# Tuning an antibody Fv against an integron gene cassette protein

The target is a bacterial integron gene cassette protein, possibly a single domain of it. The binding site lies across helices and adjoining loops.

Target sequence: MPQVLILDSTGGALTARNLKDTLETALHTIVAKELGTSDILLDPSKVGVVTIPCSMNYFEAGPTSQICIMVFAHWSQEREDNLESVRVPQIAAGVREILPEDICGGVFVRLAPGGFAKF

Starting Fv: VH: QVQLVQSGGGVVQPRRSLRLSCAASGFTGIFQRDHWVRQAPGKGLEWVAVIKLILDLIYYADSVKGRFTVSRDNSKNTLYLQMNSLRAEDTSVYYCARLSHIYDPSTRRVKTKTTWGQGTLVTVSS VL: QPVLTQPPSASGSPGQRVTISCSGSSSDDGGKSYNWYQQLPGTAPKLLIYSNKKRPSGVPDRFSGSKSGTSASLAISGLQSEDEAVYYCAAYERGLRTIVVFGGGTKLTVL

The two are predicted to dock like this:
């Protein structure tokens, strides 16, 4: 179950410009597509997406980045084989299509063993 | 590199139909948008339609809405414009254009590029 | 239908700087991005500027773009005879609707 955190240091501009819901909806589809494997078809509804307001964003290269997208997913060899060369760039391309040019940022994908349980 | 090669077009009578094709090569991503743009003889550019693969969004200019349909065949990497109920004012050179987001591994940045097809003349005459 | 207004013509001498304006409606200024296209006679348009101020690879840095509110501007410095063309601005909206509007074009003459 991939989880996506949108770390938003735009000062509320995503909401004010009507971009937040579009970006969140798009990331369900983008991440499900790019982290799918031959064994697992990811349903977009199985990707969690949440936006977290931040006062500063230092994840990429200091305070000039306004959006940092963190993707957490289970590790698999198929995902790792082309993570940096294909999957991360394609997620970034999808985000670039959604966001206006004056909103910049980066995408990080972290693969690890993990678990999930409802309560 | 993306190249767009157009086909179709020609002379047709009013109220008839035509389908234009726009074949892409060099495409590898799925997060791009494709446009149809037309230019009447001696006139400026007029946007016709867009198709975005993200969320399957398609939009049309009011002048063509209900008469024109955009589609894609991803297996052939080809964009189509189906033009029905053609009118004299639809006479134009029709261009397809693709806006692509291309990753540069040397800079680790996504850059946006637009590629145009060569244009296809459609003449609607009575 | 939204309208983008450009001067119908502009002129300049070689080596000079020329600016082409593009004015939109004042009612929707926060969500629009602007592209600029060059069209030489008998050819398809060529993208010069995207996202207000970015240049594609192969476009010289003497072409620059800017945005202020609902207005956009294309500047051409070091004017050359091969810059003689028609220049179009285009505006597109962000969000779920990606509607594109072209300006009427500006015919640039190099004296």
């Amino acid at each position: 179950m991939p989880q996506v955190l949108i770390l938003d240091s735009t000062g509320g501009a995503l909401t004010a410009r009507n971009l937040k819901d579009t970006l969140e909806t798009a990331l369900h589809t983008i991440v499900a597509k790019e982290l799918g494997t031959s064994d697992i078809l990811l349903d977009p509804s199985k990707v969690g997406v949440v936006t977290i307001p931040c006062s500063m964003n230092y994840f990429e290269a200091g305070p000039t980045s306004q959006i940092c997208i963190m993707v957490f997913a289970h590790w698999s060899q198929e995902r790792e084989d082309n993570l940096e060369s294909v999957r991360v760039p394609q997620i970034a391309a999808g985000v670039r299509e959604i966001l206006p040019e004056d909103i910049c940022g980066g995408v990080f994908v972290r693969l690890a063993p993990g678990g999930f349980a409802k309560f | 590199q993306v190249q767009l090669v157009q086909s179709g077009g020609g002379v047709v009578q009013p109220r008839r139909s035509l389908r234009l094709s726009c074949a892409a090569s060099g495409f590898t991503g799925i997060f791009q948008r494709d446009h149809w743009v037309r230019q009447a003889p001696g006139k400026g550019l007029e946007w016709v339609a867009v198709i975005k693969l993200i969320l399957d969004l398609i939009y049309y200019a009011d002048s063509v809405k209900g008469r024109f349909t955009v589609s894609r065949d991803n297996s052939k990497n080809t964009l189509y414009l189906q033009m029905n109920s053609l009118r004299a004012e639809d006479t134009s050179v029709y261009y397809c254009a693709r806006l692509s987001h291309i990753y540069d591994p040397s800079t680790r940045r996504v850059k946006t590029k637009t590629t145009w097809g060569q244009g296809t003349l459609v003449t609607v005459s009575s | 239908q939204p309208v983008l207004t450009q001067p119908p013509s502009a002129s300049g001498s070689p080596g000079q700087r020329v600016t082409i304006s593009c004015s939109g409606s004042s009612s929707d200024d926060g969500g629009k991005s602007y592209n600029w296209y060059q069209q030489l006679p008998g050819t398809a348009p060529k993208l010069l500027i995207y996202s207000n101020k970015k240049r594609p690879s192969g476009v010289p840095d003497r072409f620059s773009g800017s945005k202020s509110g609902t207005s956009a501007s294309l500047a051409i410095s070091g004017l050359q005879s091969e810059d003689e063309a028609v220049y179009y601005c285009a505006a597109y909206e962000r969000g779920l609707r990606t509607i594109v509007v072209f300006g009427g074009g500006t015919k640039l003459t190099v004296l």

All structures and binding outcomes here are predictions from modeled complexes, not measurements. Binder residues are marked HC (heavy chain) or LC (light chain), and unmarked residues are the target's. Numbering is sequential along each chain.

Initially, the heavy chain covers helical residues including Ile30, Ala93 and Glu97, while the light chain reaches Thr22, Pro100 and Glu101. Each mutant is made from, and compared with, the incumbent, the best design so far.

## 1. HC L55E

HC L55E is predicted to bind more weakly than the starting design. In CDR-H2, HC Leu55 rests against Thr25, whereas the glutamate lies against Ile98. HC Ile30 also loses Lys33, and HC Phe31 loses Ile30 and Glu34. A charge beside nonpolar Ile98 may be unfavorable.

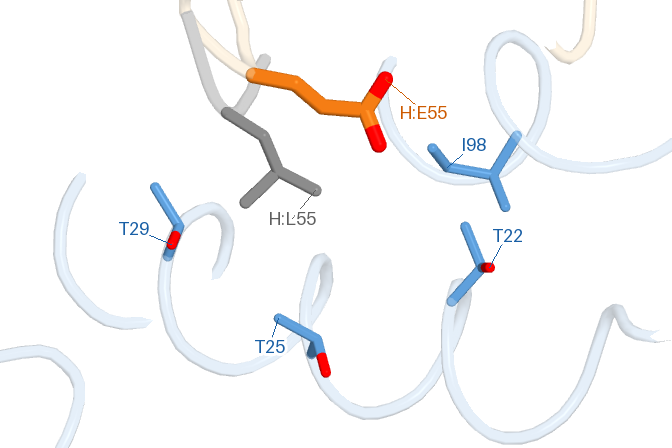
HC L55E with Thr22, Thr25, Thr29 and Ile98, showing the old side chain in gray, the new in orange and target residues in blue. Each close-up shows one of several predicted models, with close polar atoms joined by dashes; some don't hold up in repeat predictions, and the text doesn't count them.

## 2. HC I54V + HC R108Y + LC R94F

HC I54V + HC R108Y + LC R94F ranks about level with the incumbent, which stays. HC Val54 keeps Ile30 but trades Ala26 and Ile98 for Glu97. HC Tyr108 forfeits the arginine's salt bridge to Glu84, while LC Phe94 adds Leu99 to the existing Pro100 contact. Gains and losses may cancel.

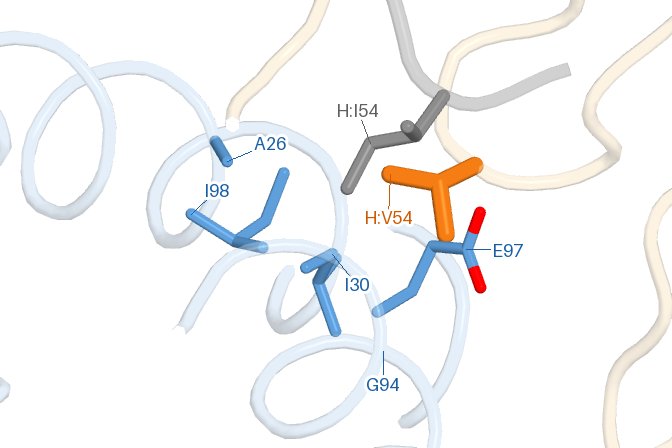
HC I54V with Ala26, Ile30, Gly94, Glu97 and Ile98.

## 3. HC F31L

The predicted effect of HC F31L is negative. In CDR-H1, the phenylalanine spans Ile30, Glu34, Gln90 and Gly94, but leucine only grazes Gln90, Ala93 and Gly94. HC Lys52 also loses its salt bridge to Glu97. Glycine leaves a hollow on a helix surface, which a broad ring probably fills better.

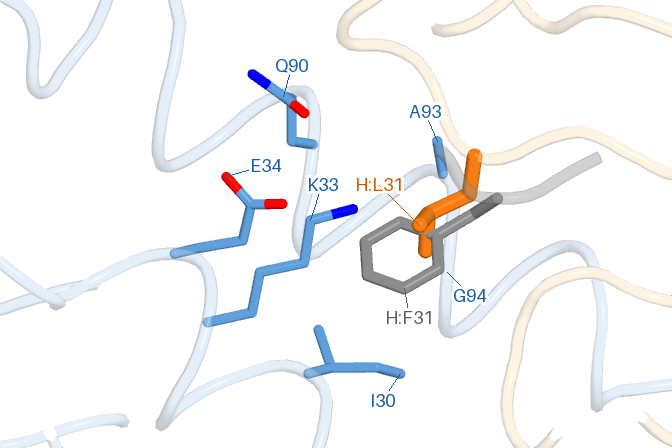
HC F31L with Ile30, Glu34, Gln90, Ala93 and Gly94.

## 4. HC V110L

HC V110L is expected to be a stronger binder and becomes the incumbent. Both side chains at this CDR-H3 position contact Ala92, Ala93 and Arg96, though the longer leucine may cover the small alanines more fully. Elsewhere, HC Lys52 exchanges packing on Glu97 for a hydrogen bond to its backbone, LC Leu96 gains Ile98, and HC Ile30 loses Lys33.

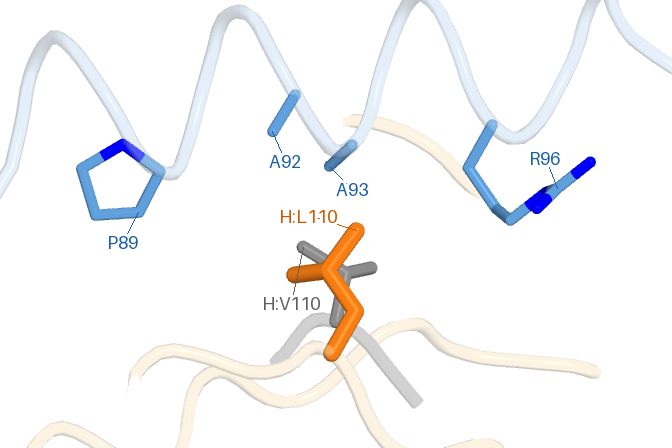
HC V110L with Pro89, Ala92, Ala93 and Arg96.

## 5. HC I30S

HC I30S ranks higher and is carried forward. The isoleucine simply leans on Gln90. Serine touches Lys33, hydrogen-bonds to Glu34 and makes a backbone hydrogen bond with Gln90, while HC Lys52 and HC Ile54 gain packing against Glu97. A small hydroxyl side chain seems better matched to this polar patch.

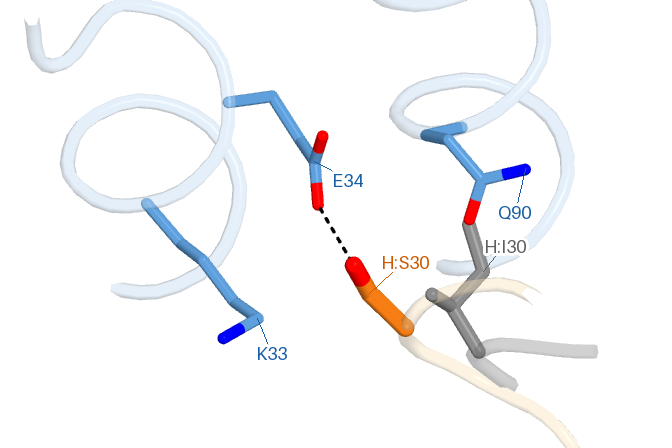
HC I30S with Lys33, Glu34 and Gln90.

## 6. HC G29Y

HC G29Y leaves predicted binding essentially unchanged and is not kept. Glycine and tyrosine alike merely brush Gln90, so the added ring apparently finds no useful surface.

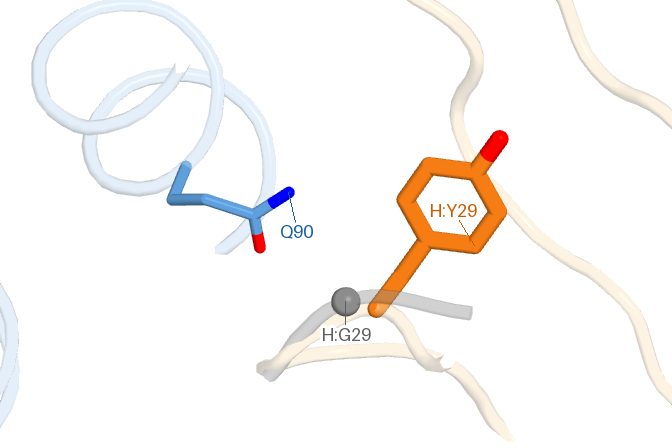
HC G29Y with Gln90.

## 7. HC G29Y + HC I54L + HC I102V

HC G29Y + HC I54L + HC I102V ranks worse. HC Leu54 retains Ile30 and Ile98 but swaps Glu97 for Gly94, and neither other substituted residue holds a lasting contact. HC Lys52 loses its packing and salt bridge with Glu97, and LC Tyr92 its hydrogen bond to Glu101. Because HC G29Y alone is neutral, the other substitutions, or the combination, are likelier causes.

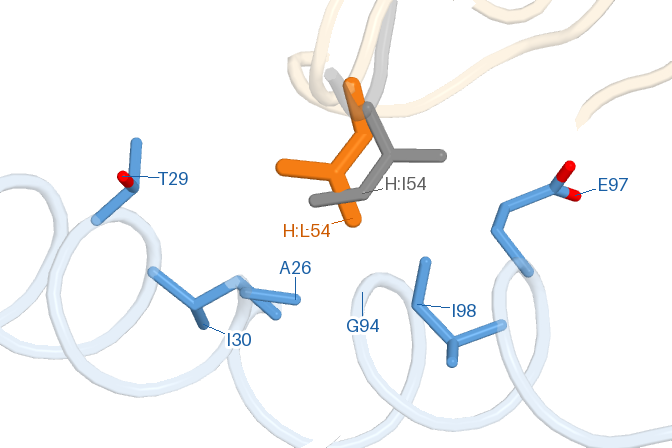
HC I54L with Ile30, Gly94, Glu97 and Ile98.

## 8. HC K52Q + HC H101L + HC Y103D

HC K52Q + HC H101L + HC Y103D is predicted to bind far more weakly. In the incumbent, HC Lys52 and HC His101 both make polar bonds to Glu97, and HC Tyr103 lies on Pro89. The mutant cannot be placed reliably on the target, so its contacts are unknown. Removing two partners of Glu97 together is a plausible cause.

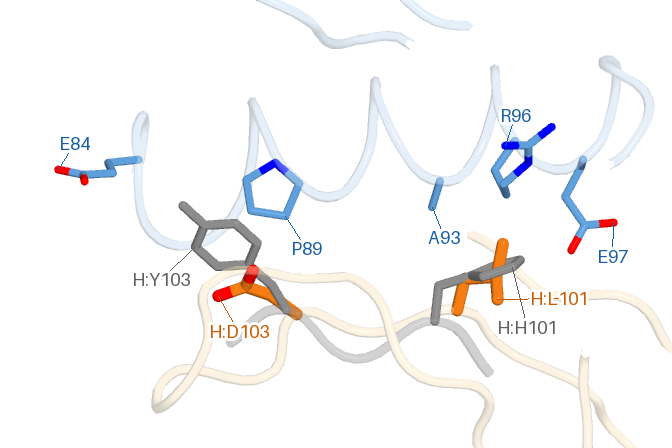
HC H101L + HC Y103D with Glu84, Pro89, Ala93, Arg96 and Glu97.

## 9. HC S30Y + HC K52L + HC I54L

For HC S30Y + HC K52L + HC I54L, the predicted effect is strongly negative. HC Tyr30 rests on Gln90 without the serine's hydrogen bonds, and HC Leu52 loses all the lysine's contacts with Glu97. HC Leu54 keeps Ile30 and makes a backbone hydrogen bond with Lys33, but leaves Glu97 and Ile98. Lost polar bonds probably matter, although no single substitution can be blamed.

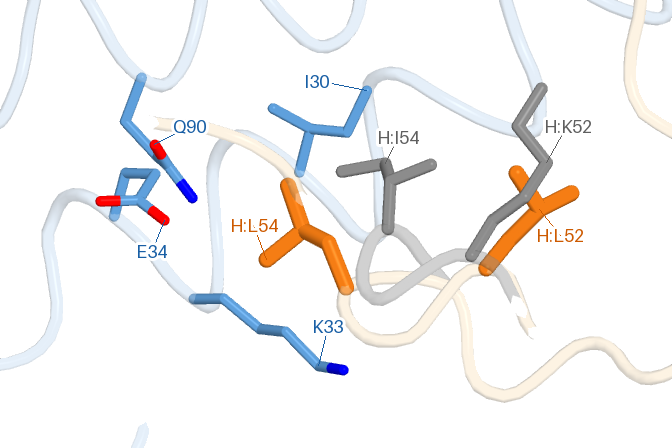
HC I54L + HC K52L with Ile30, Lys33, Glu34 and Gln90, the old binder overlaid on the new pose.

## 10. LC K53N

LC K53N makes no appreciable difference to the ranking and is set aside. Neither lysine nor asparagine at this CDR-L2 position makes sustained contact with the target.

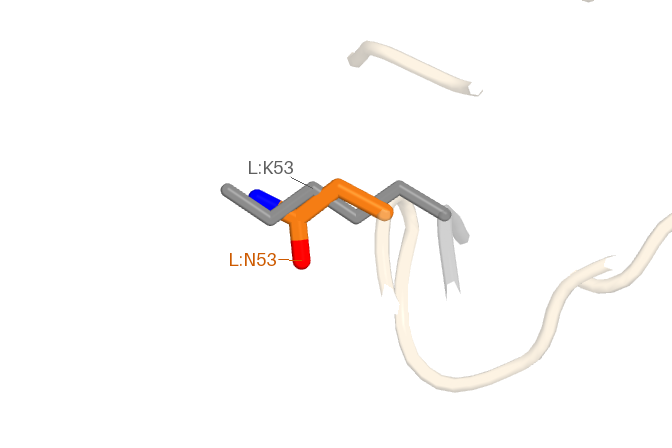
LC K53N, with no target residue near enough to draw.

## 11. HC L55F

HC L55F is expected to be a weaker binder. In the incumbent, the leucine only skims Thr22, Ala26 and Ile98, whereas phenylalanine presses against Ala26, Ile30 and Ile98. However, HC Ile54 shifts from Ile30 and Glu97 to Thr29 and Lys33, and HC Lys52 loses packing on Glu97. The ring seems to gain contact at its neighbors' expense.

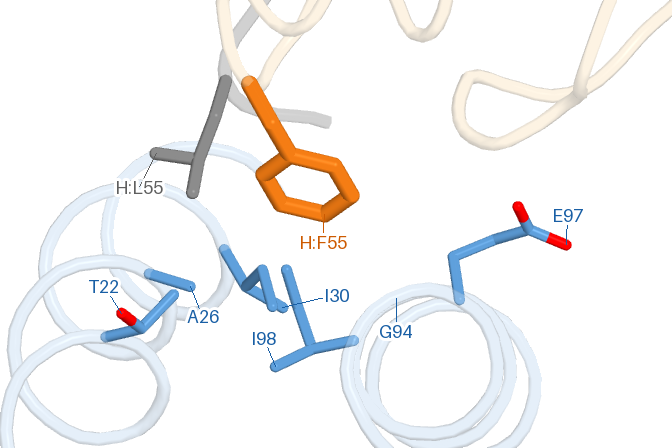
HC L55F with Thr22, Ala26, Ile30, Glu97 and Ile98.

## 12. HC Y103F

With HC Y103F, predicted binding holds steady, and the incumbent remains. Both rings sit against Pro89, suggesting that the tyrosine hydroxyl contributes little.

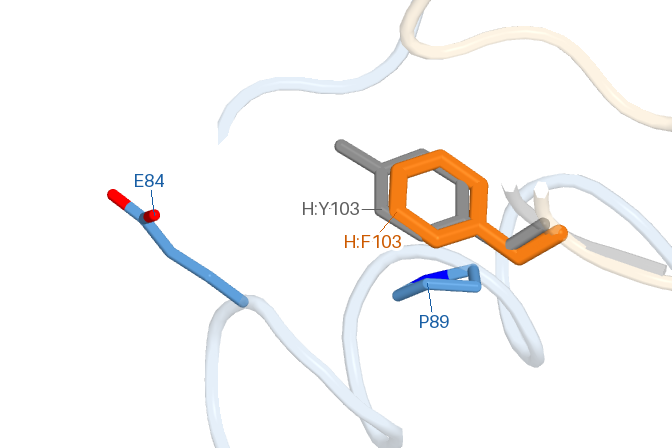
HC Y103F with Glu84 and Pro89.

## 13. HC H101Y + HC T107S + LC R94S

HC H101Y + HC T107S + LC R94S is predicted to bind more tightly and becomes the incumbent. Like the histidine, HC Tyr101 contacts Ala93, Arg96 and Glu97 and hydrogen-bonds to Glu97. HC position 107 stays off the target. LC Ser94 keeps Pro100 and Glu101, giving up the arginine's salt bridge to Asp102 but hydrogen-bonding to the Glu101 backbone. HC Leu110 also reaches Pro89. The larger ring or the new bond may help, but their contributions cannot be separated.

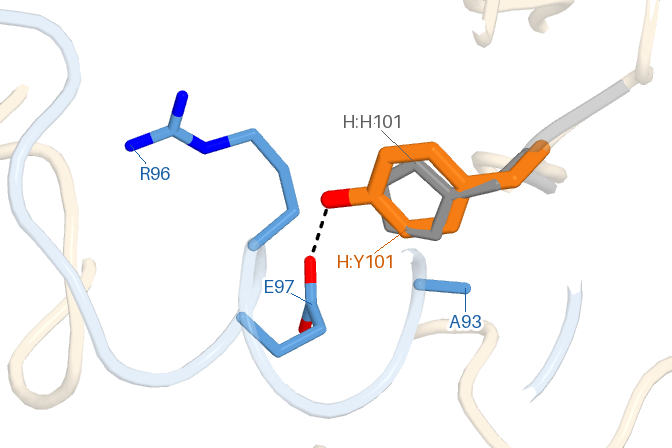
HC H101Y with Ala93, Arg96 and Glu97.

## 14. HC K52S

HC K52S ranks far lower. The lysine packs against Glu97, forms a salt bridge with it and hydrogen-bonds to its backbone, while the short, uncharged serine does none of this. LC Ser33 and LC Ser94 also lose hydrogen bonds to Glu101, although HC Arg108 gains a salt bridge to Glu84. This single substitution suggests that the lysine's reach and charge anchor the interface, consistent with both earlier mutants that replace it.

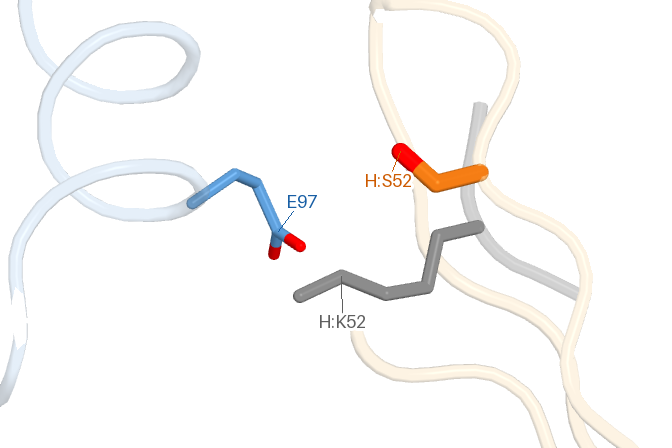
HC K52S with Glu97.

## 15. LC Y92N

The predicted effect of LC Y92N is negligible, so it is not adopted. In CDR-L3, the tyrosine lies against Glu101 and hydrogen-bonds to it, whereas asparagine has no stable contact. Other partners of Glu101 may make the tyrosine dispensable.

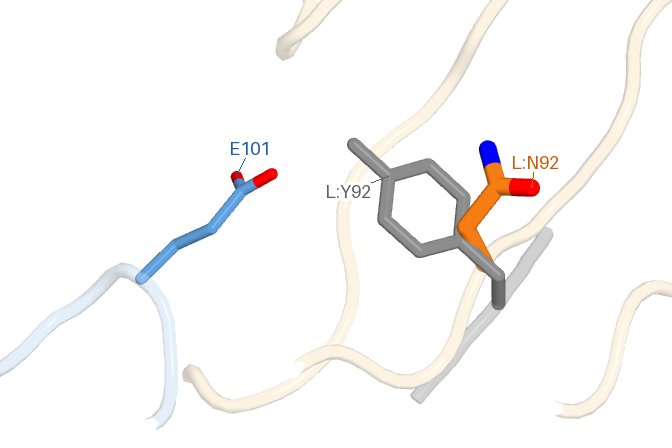
LC Y92N with Glu101.

## 16. LC Y92E

LC Y92E ranks much the same as the incumbent, which is retained. Glutamate likewise gives up the tyrosine's contacts with Glu101, and may lie too far away for the like charges to repel much.

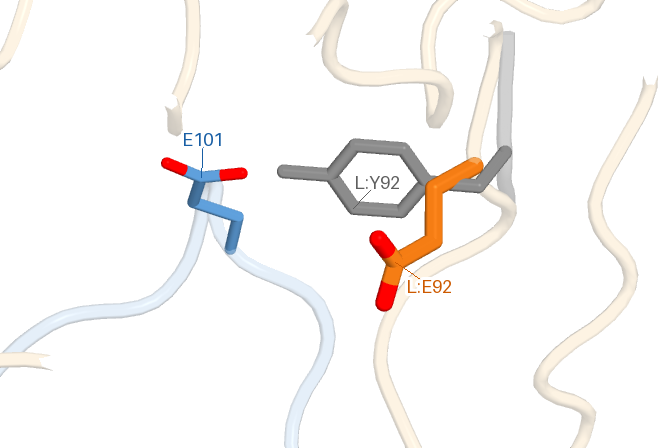
LC Y92E with Glu101.

## The resulting design

The best design is mutant 13, carrying HC I30S + HC H101Y + HC T107S + HC V110L + LC R94S. It ranks far higher than the start, with a confidently predicted interface.

Final Fv: VH: QVQLVQSGGGVVQPRRSLRLSCAASGFTGSFQRDHWVRQAPGKGLEWVAVIKLILDLIYYADSVKGRFTVSRDNSKNTLYLQMNSLRAEDTSVYYCARLSYIYDPSSRRLKTKTTWGQGTLVTVSS VL: QPVLTQPPSASGSPGQRVTISCSGSSSDDGGKSYNWYQQLPGTAPKLLIYSNKKRPSGVPDRFSGSKSGTSASLAISGLQSEDEAVYYCAAYESGLRTIVVFGGGTKLTVL

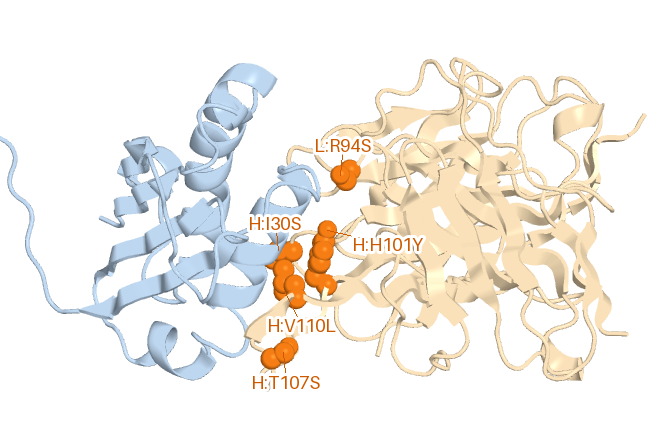
The final complex, with the target in pale blue, the binder in pale orange and side chains that differ from the start as orange spheres.

## What this target wants from a binder

The predictions favor surrounding Glu97 with complementary partners: above all the long, positive HC Lys52, alongside a salt bridge from HC Arg33 (never varied) and a hydrogen-bonding ring at HC 101.

On the helices, they favor phenylalanine at HC 31 over Ile30 and Gly94, and leucine at HC 110 over Pro89, Ala92 and Ala93. Aliphatic side chains at HC 54 and 55 suit the surface around Ile98, and either tyrosine or phenylalanine at HC 103 suits Pro89.

At the polar edges, the models prefer serine at HC 30 beside Glu34 and Gln90. Glu101 takes hydrogen bonds from LC Ser33, Ser51 and Ser94, though their individual worth is untested. HC 29, LC 53 and LC 92 tolerate the substitutions tried.

The predictions argue against removing HC Lys52, shrinking HC Phe31 to leucine, or placing an acid or a bulky ring at HC 55.